The target is a DUF2190 domain-containing protein from Corynebacterium; the sequence shown may be one domain of it.

Target sequence: MHYTNQAKDLFNPGTDLTAAASAPVAGKTFVTISGAPTRGLFQVATATPGTTALGVAKYDAATGDLVGIARGHRIITVTAGEALPAGTTVQVGTNGQAVALTDGTPVGITMDTAAAGTDCYIALR

Starting nanobody, the first incumbent, numbered sequentially along the chain: EVQLVESGGGLVQTGDSLRLSCAASGSGSPFSVMAWFRQAPGKQRELVARVLSSGSTAYADFAKVRFTISRDTAKQTVYLQMSSLRPEDTAVYYCAVAWLYYVYWGQGTQVTVSS

In silico complex, binder last:
């Protein structure tokens, strides 16, 4: 079979992305694209409150370091920016932490109850 | 499908009180966030208050003293008690609810505060 105008996979959706941090990133926080790739590495930084996110940083990374990014259809720990009951729809809050949805973009759902500042399992969107 | 029915708006005088109601249906479980927003003519829609399934509340600065949000989880209904109304509170008030990965909006109810 011949296919025309085929799209190319850059990353298989069953794996995490690896990117370079363009600024310090805390693990368990939401991150987003911060600029064009540099020397073949995607660039990420902490996501802006209320906006969408590429995914969650899997660990701390200093500027220029590689960071693993957990993306969609998974459950991973994210730092809660406020007390969150289980089953709460969340958006990106300050410092890339999870907060209850208000006027921002939904990015996940809490899978457990978490106190402010603690780890919260979140089903990513 | 999620359905929202807002009520309680109307024309009132400065200093009056109003209670807005929004009944939500169509989910198989309690809505995770219930909120009130408002939009005055020519302005962007802004959060007034929101309440979580735990009962935890948060308010915009203009609402902290004069408005109270509450929910009745059994009825899936969210309320906004507005006191000491001012002409600047004139707006269309929207109910919003979150369920799973989505937010749903009501049609809005007009609140007009005359001097």
């Amino acid at each position: 079979m011949h296919y025309t105008n085929q799209a190319k996979d850059l990353f298989n959706p069953g794996t995490d992305l690896t990117a370079a941090a363009s600024a310090p990133v805390a693990g368990k926080t939401f991150v987003t694209i911060s600029g064009a790739p540099t020397r073949g590495l995607f660039q990420v930084a902490t996501a802006t409150p209320g906006t969408t996110a590429l995914g969650v940083a899997k660990y701390d990374a200093a500027t220029g370091d590689l960071v693993g990014i957990a993306r969609g259809h998974r459950i991973i720990t994210v730092t809660a920016g406020e007390a969150l009951p289980a089953g709460t729809t969340v958006q990106v809050g300050t410092n890339g932490q999870a907060v209850a949805l208000t006027d921002g973009t939904p990015v996940g759902i809490t899978m457990d109850t978490a106190a402010a500042g603690t780890d919260c399992y979140i089903a990513l969107r | 499908e999620v359905q929202l029915v807002e009520s309680g708006g109307g024309l009132v005088q400065t200093g009056d009180s109003l209670r807005l109601s929004c009944a939500a249906s169509g989910s198989g479980s309690p809505f995770s966030v219930m909120a009130w927003f408002r939009q005055a003519p020519g302005k962007q829609r802004e959060l007034v208050a929101r309440v979580l399934s735990s009962g935890s509340t948060a308010y915009a600065d203009f609402a902290k003293v004069r408005f109270t949000i509450s929910r009745d989880t059994a009825k899936q209904t969210v309320y906004l008690q507005m006191s000491s109304l001012r002409p600047e509170d004139t707006a269309v008030y929207y109910c919003a609810v979150a369920w799973l990965y989505y937010v749903y909006w009501g049609q809005g109810t007009q609140v007009t505060v005359s001097s």

Every structure and outcome below is computed rather than measured, so the predicted effects on binding could be wrong.

## Trial 1: R50→K

Binder residue R50 sits in CDR2, where it forms a salt bridge with the target's E82 and packs against the target's T102. The change to lysine keeps the positive charge on a slimmer side chain. Is the charge enough?

Result: the variant is far inferior by the score, and the incumbent stays. The model finds no reliable placement for K50, so its contacts cannot be read. A likely reason is that lysine lacks arginine's broad, flat end group, which can hold an acid and lie against a neighbor at once.

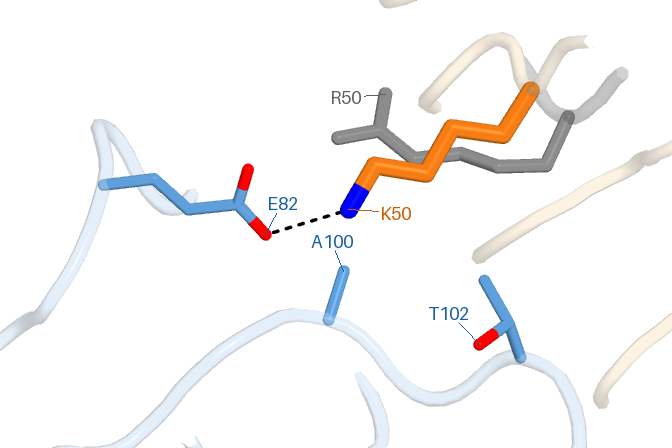
R50→K in close-up, with the old side chain gray, the new one orange and the target's E82, A100 and T102 blue. The close-ups each come from a single predicted structure, whose polar contacts are dashed; the text follows the consensus of the predictions, so the two can differ.

## Trial 2: S54→D with Y102→D

Two changes arrive together. S54, in CDR2, packs against the target's P85. Y102, in CDR3, only grazes the target's R125. Both become aspartate, adding two negative charges. How does the pair fare?

Result: superior by the score, so this double variant becomes the incumbent. D54 still packs against P85, while D102 makes no lasting contact with the target. The contacts hardly change and do not explain the gain, and nothing here separates one change from the other.

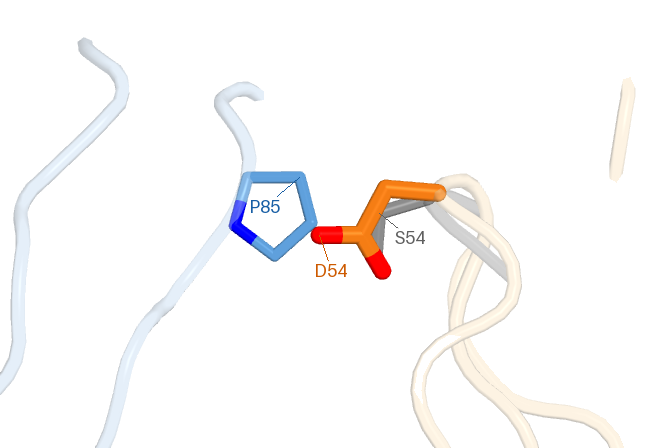
S54→D in close-up, with the target's P85.

## Trial 3: L52→E

L52 lies in CDR2 and packs against two small nonpolar target residues, P85 and A100. Glutamate is similar in length but carries a negative charge. Can this spot take it?

Result: by the score, the variant is far inferior, and the incumbent is kept. E52 has no pose that the model trusts. The probable cause is polarity: a charged group gains little from nonpolar neighbors and pays a price for leaving water.

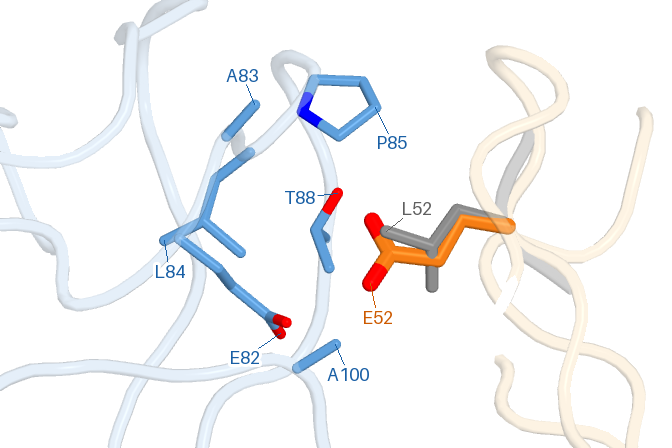
L52→E laid onto the earlier design's pose, near the target's E82, P85, T88 and A100.

## Trial 4: R50→M

Here R50 changes again, this time to methionine, which is long and flexible but uncharged. In the incumbent, R50 still pairs with the target's E82 and packs against T102. What does the position do without a charge?

Result: the score places this variant far below the incumbent, which it does not replace; it is clearly inferior. M50 is not placed with confidence. Methionine cannot form a salt bridge, so E82 probably loses its charged partner.

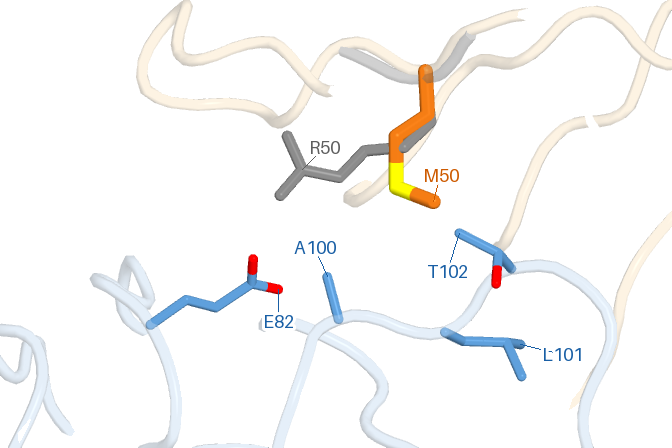
R50→M laid onto the earlier design's pose, near the target's E82, A100, L101 and T102.

## Trial 5: Y101→M

Y101, in CDR3, packs against the target's G108, I109 and R125, and its side chain hydrogen-bonds to the backbone of A123. Methionine is also sizeable and can pack, but it has no ring and no hydroxyl. Is packing alone sufficient?

Result: far inferior by the score; the incumbent holds. M101 is still modelled in place, touching the target's P106, V107, G108, I109 and R125, but the hydrogen bond to A123 is gone. Broad contact evidently does not make up for what tyrosine brings, perhaps its rigid aromatic ring.

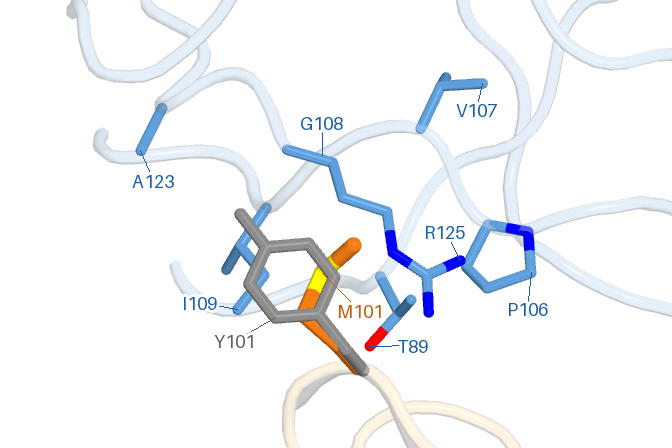
Y101→M in close-up, with the target's P106, G108, I109, A123 and R125.

## Trial 6: V33→I, R50→M and Y101→R

Three changes are made at once. V33, in CDR1, lightly touches the target's T88, T89, A100 and L101. R50 holds E82 and packs against T102. Y101 packs against G108, I109 and R125 and bonds to the backbone of A123. Does the combination work?

Result: the triple variant is far inferior by the score, leaving the incumbent in place. None of the three new residues is confidently positioned. One plausible contribution is charge, since R101 would come near the target's own R125, but the trial cannot divide the blame.

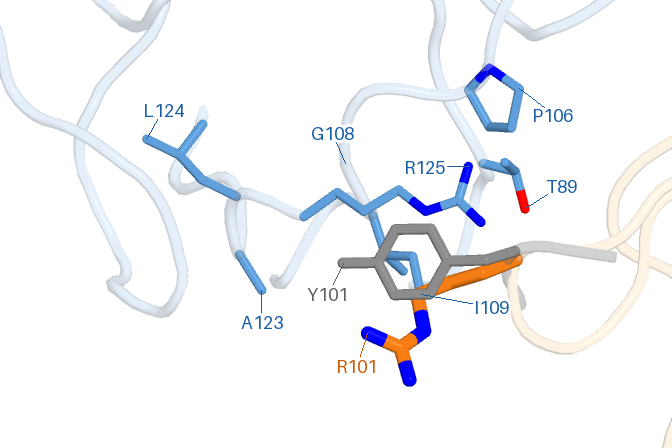
Y101→R laid onto the earlier design's pose, near the target's G108, I109, A123 and R125.

## Trial 7: A58→Y with Y101→L

A58, in CDR2, has no steady contact with the target. Y101 has the packing and the hydrogen bond described above. The changes put a large aromatic residue at 58 and take one away at 101. Which way does the balance tip?

Result: this pair is inferior by the score, though not drastically, and the incumbent remains. Y58 finds no steady contact either. L101 keeps its packing against the target's G108, I109 and R125 but loses the hydrogen bond to A123. Leucine's lack of a ring and hydroxyl may explain the drop, though A58→Y could share in it.

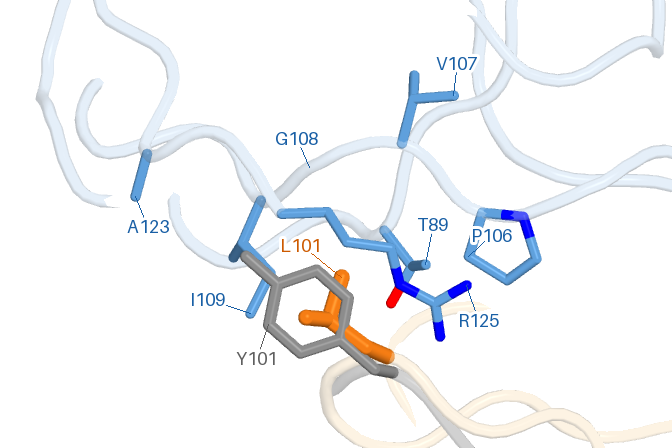
Y101→L in close-up, with the target's G108, I109, A123 and R125.

## Trial 8: L100→Q with Y101→D

These neighbors both sit in CDR3. L100 packs against the target's I109, and its backbone hydrogen-bonds to T89. Y101 packs against G108, I109 and R125 and bonds to A123. Both changes replace bulk with polarity. Does the loop tolerate that?

Result: far inferior, going by the score, so the incumbent carries on. Neither Q100 nor D101 is placed reliably. Polar groups are probably poor company for I109, but the two changes cannot be judged apart.

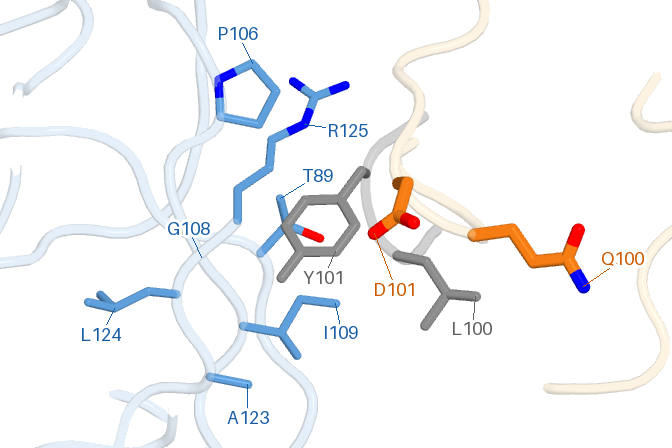
Y101→D and L100→Q laid onto the earlier design's pose, near the target's T89, G108, I109, A123 and R125.

## Trial 9: A98→N

A98, in CDR3, packs its small side chain against the target's T89. Asparagine is a little larger and can form hydrogen bonds. What might it find there?

Result: the variant proves superior by the score and becomes the new incumbent. N98 hydrogen-bonds to T89 and packs against the target's L101. Elsewhere, Y101 now also packs against T89 and P106, while S32 in CDR1 loses its packing on T88 and its hydrogen bonds to T89. The new polar contact is a reasonable explanation, since this is the only change made.

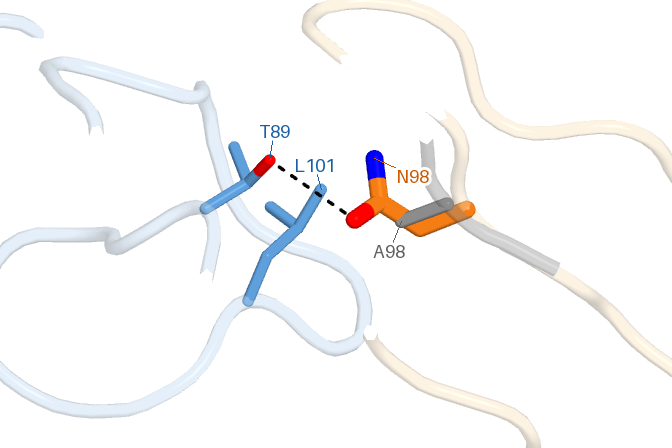
A98→N in close-up, with the target's T89 and L101.

## Trial 10: R50→L, L52→V and L100→N

Two of these changes fall in CDR2 and one in CDR3. R50 pairs with the target's E82 and packs against T102, L52 packs against P85 and A100, and L100 packs against I109 while its backbone bonds to T89. How does the incumbent respond?

Result: by the score it is far superior to this variant, so nothing is carried forward. L50, V52 and N100 all lack a trustworthy pose. Leucine at 50 cannot offer E82 a charge, which probably hurts, but the other two changes may matter as well.

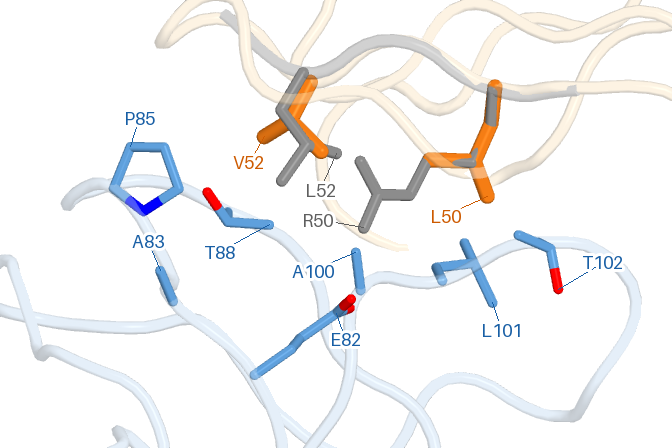
L52→V and R50→L laid onto the earlier design's pose, near the target's E82, P85, A100 and T102.

## Trial 11: R50→G, L52→Y and D54→L

All three changes are in CDR2. R50 and L52 have the contacts just described, and D54 packs against the target's P85. The loop loses its arginine, gains an aromatic ring and swaps an acid for a nonpolar side chain. Can it still engage?

Result: far inferior by the score, with the incumbent unchanged. The model commits to no position for G50, Y52 or L54. Glycine has no side chain to reach E82, a likely part of the loss, though not one this trial isolates.

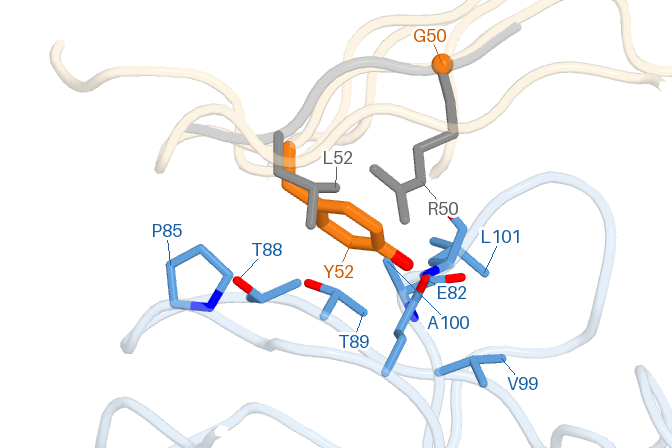
L52→Y and R50→G laid onto the earlier design's pose, near the target's E82, P85, A100 and L101.

## Trial 12: R50→S, S53→R and D54→Y

CDR2 is changed again. R50 holds the target's E82 and packs against T102, S53 just brushes P85, and D54 packs against P85. An arginine leaves position 50 and another appears at 53. Can a positive charge move along the loop?

Result: the variant is far inferior by the score, and the incumbent stands. S50, R53 and Y54 are all left without a dependable placement. Serine is too short and uncharged to replace R50, and R53 does not visibly make up for it, though D54→Y clouds the comparison.

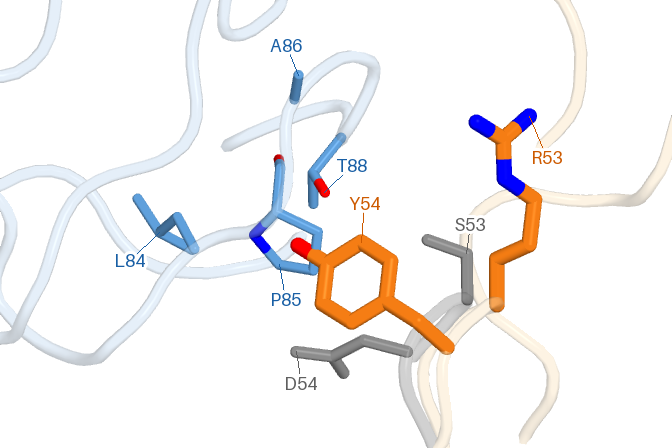
D54→Y and S53→R laid onto the earlier design's pose, near the target's L84, P85, A86 and T88.

## Trial 13: V103→F

V103, in CDR3, lightly touches the target's L101. Phenylalanine is larger, aromatic and equally nonpolar. Does more surface help here?

Result: inferior by the score, by a plain margin, so V103 stays in the incumbent. F103 does pack more firmly against L101. The contacts therefore do not explain the loss; the larger ring may cost something in fit that they do not show.

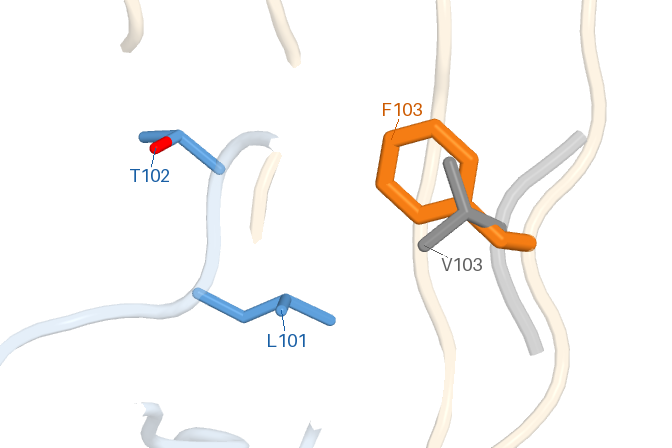
V103→F in close-up, with the target's L101 and T102.

## Trial 14: S32→L with L52→Y

S32, in CDR1, now makes only glancing contact with the target's G87, T88 and T89. L52, in CDR2, packs against P85 and A100. One position becomes more nonpolar and the other gains a bulky ring. Is the exchange worthwhile?

Result: the score rates the pair far inferior, and the incumbent keeps its place. L32 and Y52 have no confident position. Tyrosine may be too large for the space leucine fills beside P85 and A100, but S32→L was changed with it.

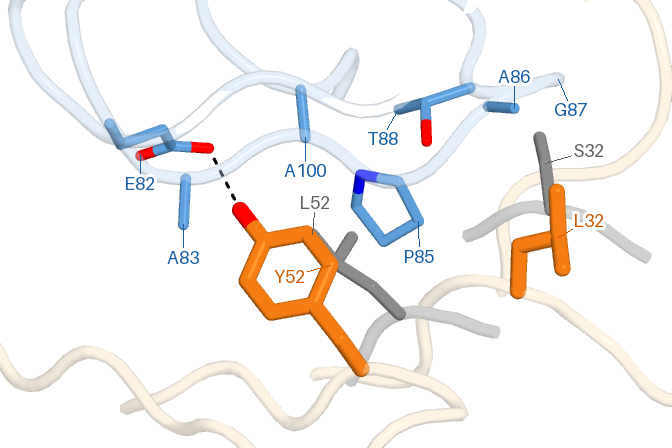
L52→Y and S32→L in close-up, with the target's P85, G87, T88 and A100.

## Trial 15: Y101→N

In the present incumbent, Y101 packs against the target's T89, P106, G108, I109 and R125. Asparagine is polar and much smaller. How much of the interface rests on this side chain?

Result: a great deal, it seems, as the variant is far inferior by the score and is set aside. N101 cannot be placed with confidence. Asparagine is probably too small and too polar to cover the surface that tyrosine's ring covers.

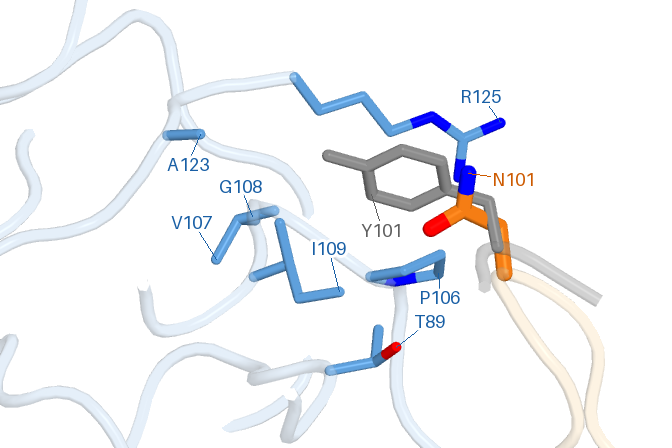
Y101→N in close-up, with the target's T89, P106, G108, I109 and R125.

## Trial 16: L52→F, L100→M and Y101→P

L52 packs against the target's P85 and A100. L100 packs against I109 and bonds to T89 through its backbone. Y101 has the wide packing just described. The replacements are all nonpolar. Is that similarity enough?

Result: once more the variant is far inferior by the score, and the incumbent survives. F52, M100 and P101 are all without a reliable pose. Proline is rigid and small beside tyrosine, which may disturb CDR3, but the three effects are tangled together.

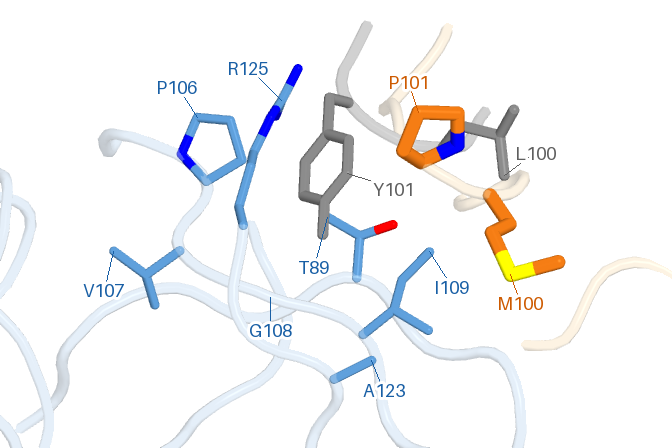
Y101→P and L100→M in close-up, with the target's T89, P106, G108, I109 and R125.

## Trial 17: N98→Y, L100→G and Y101→W

Three CDR3 residues change. N98 hydrogen-bonds to the target's T89 and packs against L101, L100 packs against I109 with a backbone bond to T89, and Y101 packs broadly. Tyrosine and tryptophan add aromatic bulk while glycine removes a side chain. What is the net effect?

Result: far inferior by the score; the incumbent is retained. Here the new contacts are visible. Y98 packs against L101 and T102 and bonds to the backbone of T102, G100 keeps only the backbone bond to T89, and W101 packs against P106, V107, G108, I109 and R125. The lost N98 bond to T89 and the lost L100 packing on I109 may outweigh the added bulk.

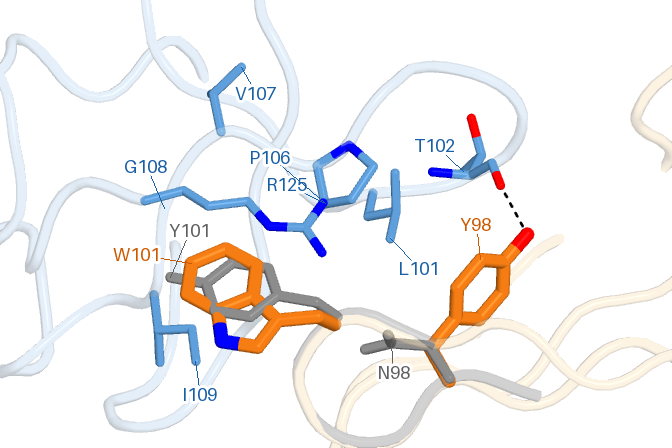
Y101→W and N98→Y in close-up, with the target's L101, T102, P106, I109 and R125.

## Trial 18: V33→I, D54→S and A58→K

V33, in CDR1, lightly touches the target's T88, T89, A100 and L101. D54, in CDR2, packs against P85, and A58, also in CDR2, has no steady contact. The changes enlarge a nonpolar side chain, restore the original serine and add a positive charge. Do they work together?

Result: the trio is superior by the score and becomes the incumbent. I33 packs against T88, A100 and L101, S54 still packs against P85, and K58 forms a salt bridge with E82. F37 loses its packing on T102, and N98 its packing on L101. The new salt bridge is a natural candidate for the gain, but the three changes are not separated.

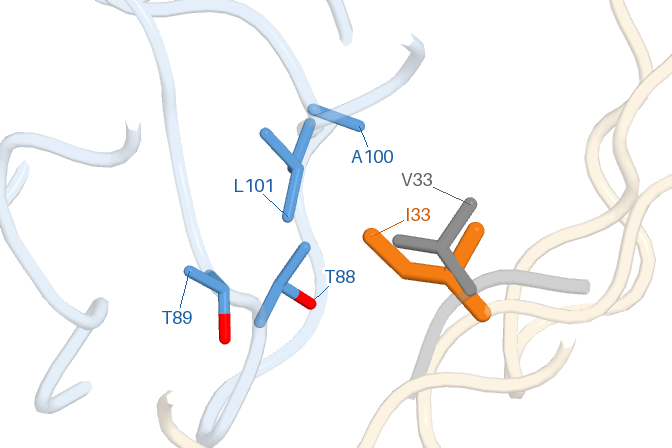
V33→I in close-up, with the target's T88, T89, A100 and L101.

## Trial 19: I33→A with L52→R

I33 packs against the target's T88, A100 and L101, and L52 against P85 and A100. Alanine shortens the first side chain, and arginine puts a long, charged one in place of the second. What becomes of this nonpolar patch?

Result: the variant is far inferior by the score, so the incumbent is not displaced. Neither A33 nor R52 settles into a confident pose. Lost nonpolar contact is the likely theme, with the share of each change unknown.

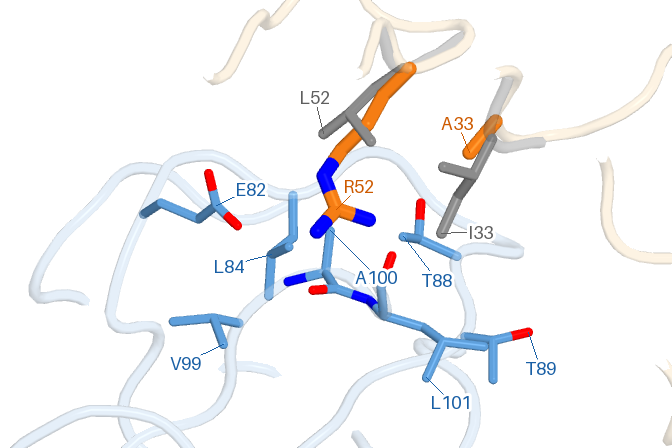
L52→R and I33→A laid onto the earlier design's pose, near the target's E82, T88, A100 and L101.

## The final design

The overall best is the incumbent from trial 18. It differs from the start by V33→I, A58→K, A98→N and Y102→D, and is far superior to it by the score.

Final nanobody sequence: EVQLVESGGGLVQTGDSLRLSCAASGSGSPFSIMAWFRQAPGKQRELVARVLSSGSTKYADFAKVRFTISRDTAKQTVYLQMSSLRPEDTAVYYCAVNWLYDVYWGQGTQVTVSS

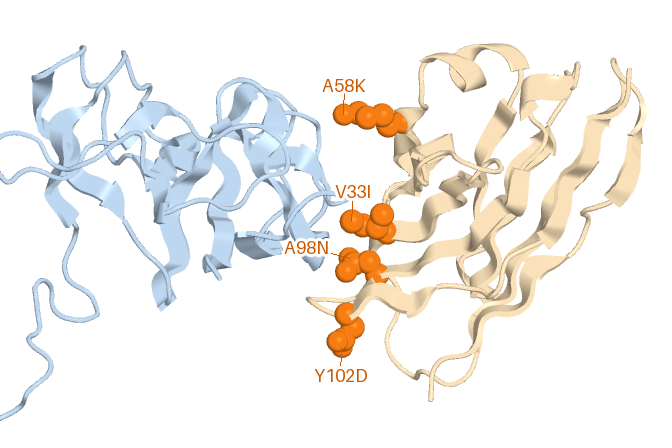
The whole final complex, with the target pale blue, the binder pale orange and the side chains that differ from the start shown as orange spheres.

## What this target wants from a binder

The predictions favor a positive charge in CDR2 facing the target's E82. At position 50 that means arginine specifically: lysine and methionine each fail alone, and every other replacement fails in company. Lysine at 58 adds a second modelled salt bridge to E82, though its own value is not isolated.

Beside the target's P85 and A100, position 52 favors leucine. Glutamate fails there alone; valine, tyrosine, phenylalanine and arginine fail only alongside other changes, so the case against them is weaker. Isoleucine at 33 suits the nearby T88, A100 and L101, again with its credit shared. Position 54 is more forgiving, since serine and aspartate both appear in successful designs.

In CDR3, tyrosine at 101 is the broad anchor over P106, G108, I109 and R125. Methionine and asparagine each fail alone, and no other replacement succeeds in combination. Asparagine at 98 is the clearest single gain, with its hydrogen bond to T89. Leucine at 100 packs against I109, and every variant that replaces it does badly, though never as a lone change. Aspartate at 102 belongs to the final design, but its benefit is unexplained.

The predictions advise against giving up R50's charge and shape, placing a charge at 52, or trading Y101 for a side chain without a ring. They also warn against assuming that more contact is better: M101 and F103 both pack well against the target, and both are predicted to be worse.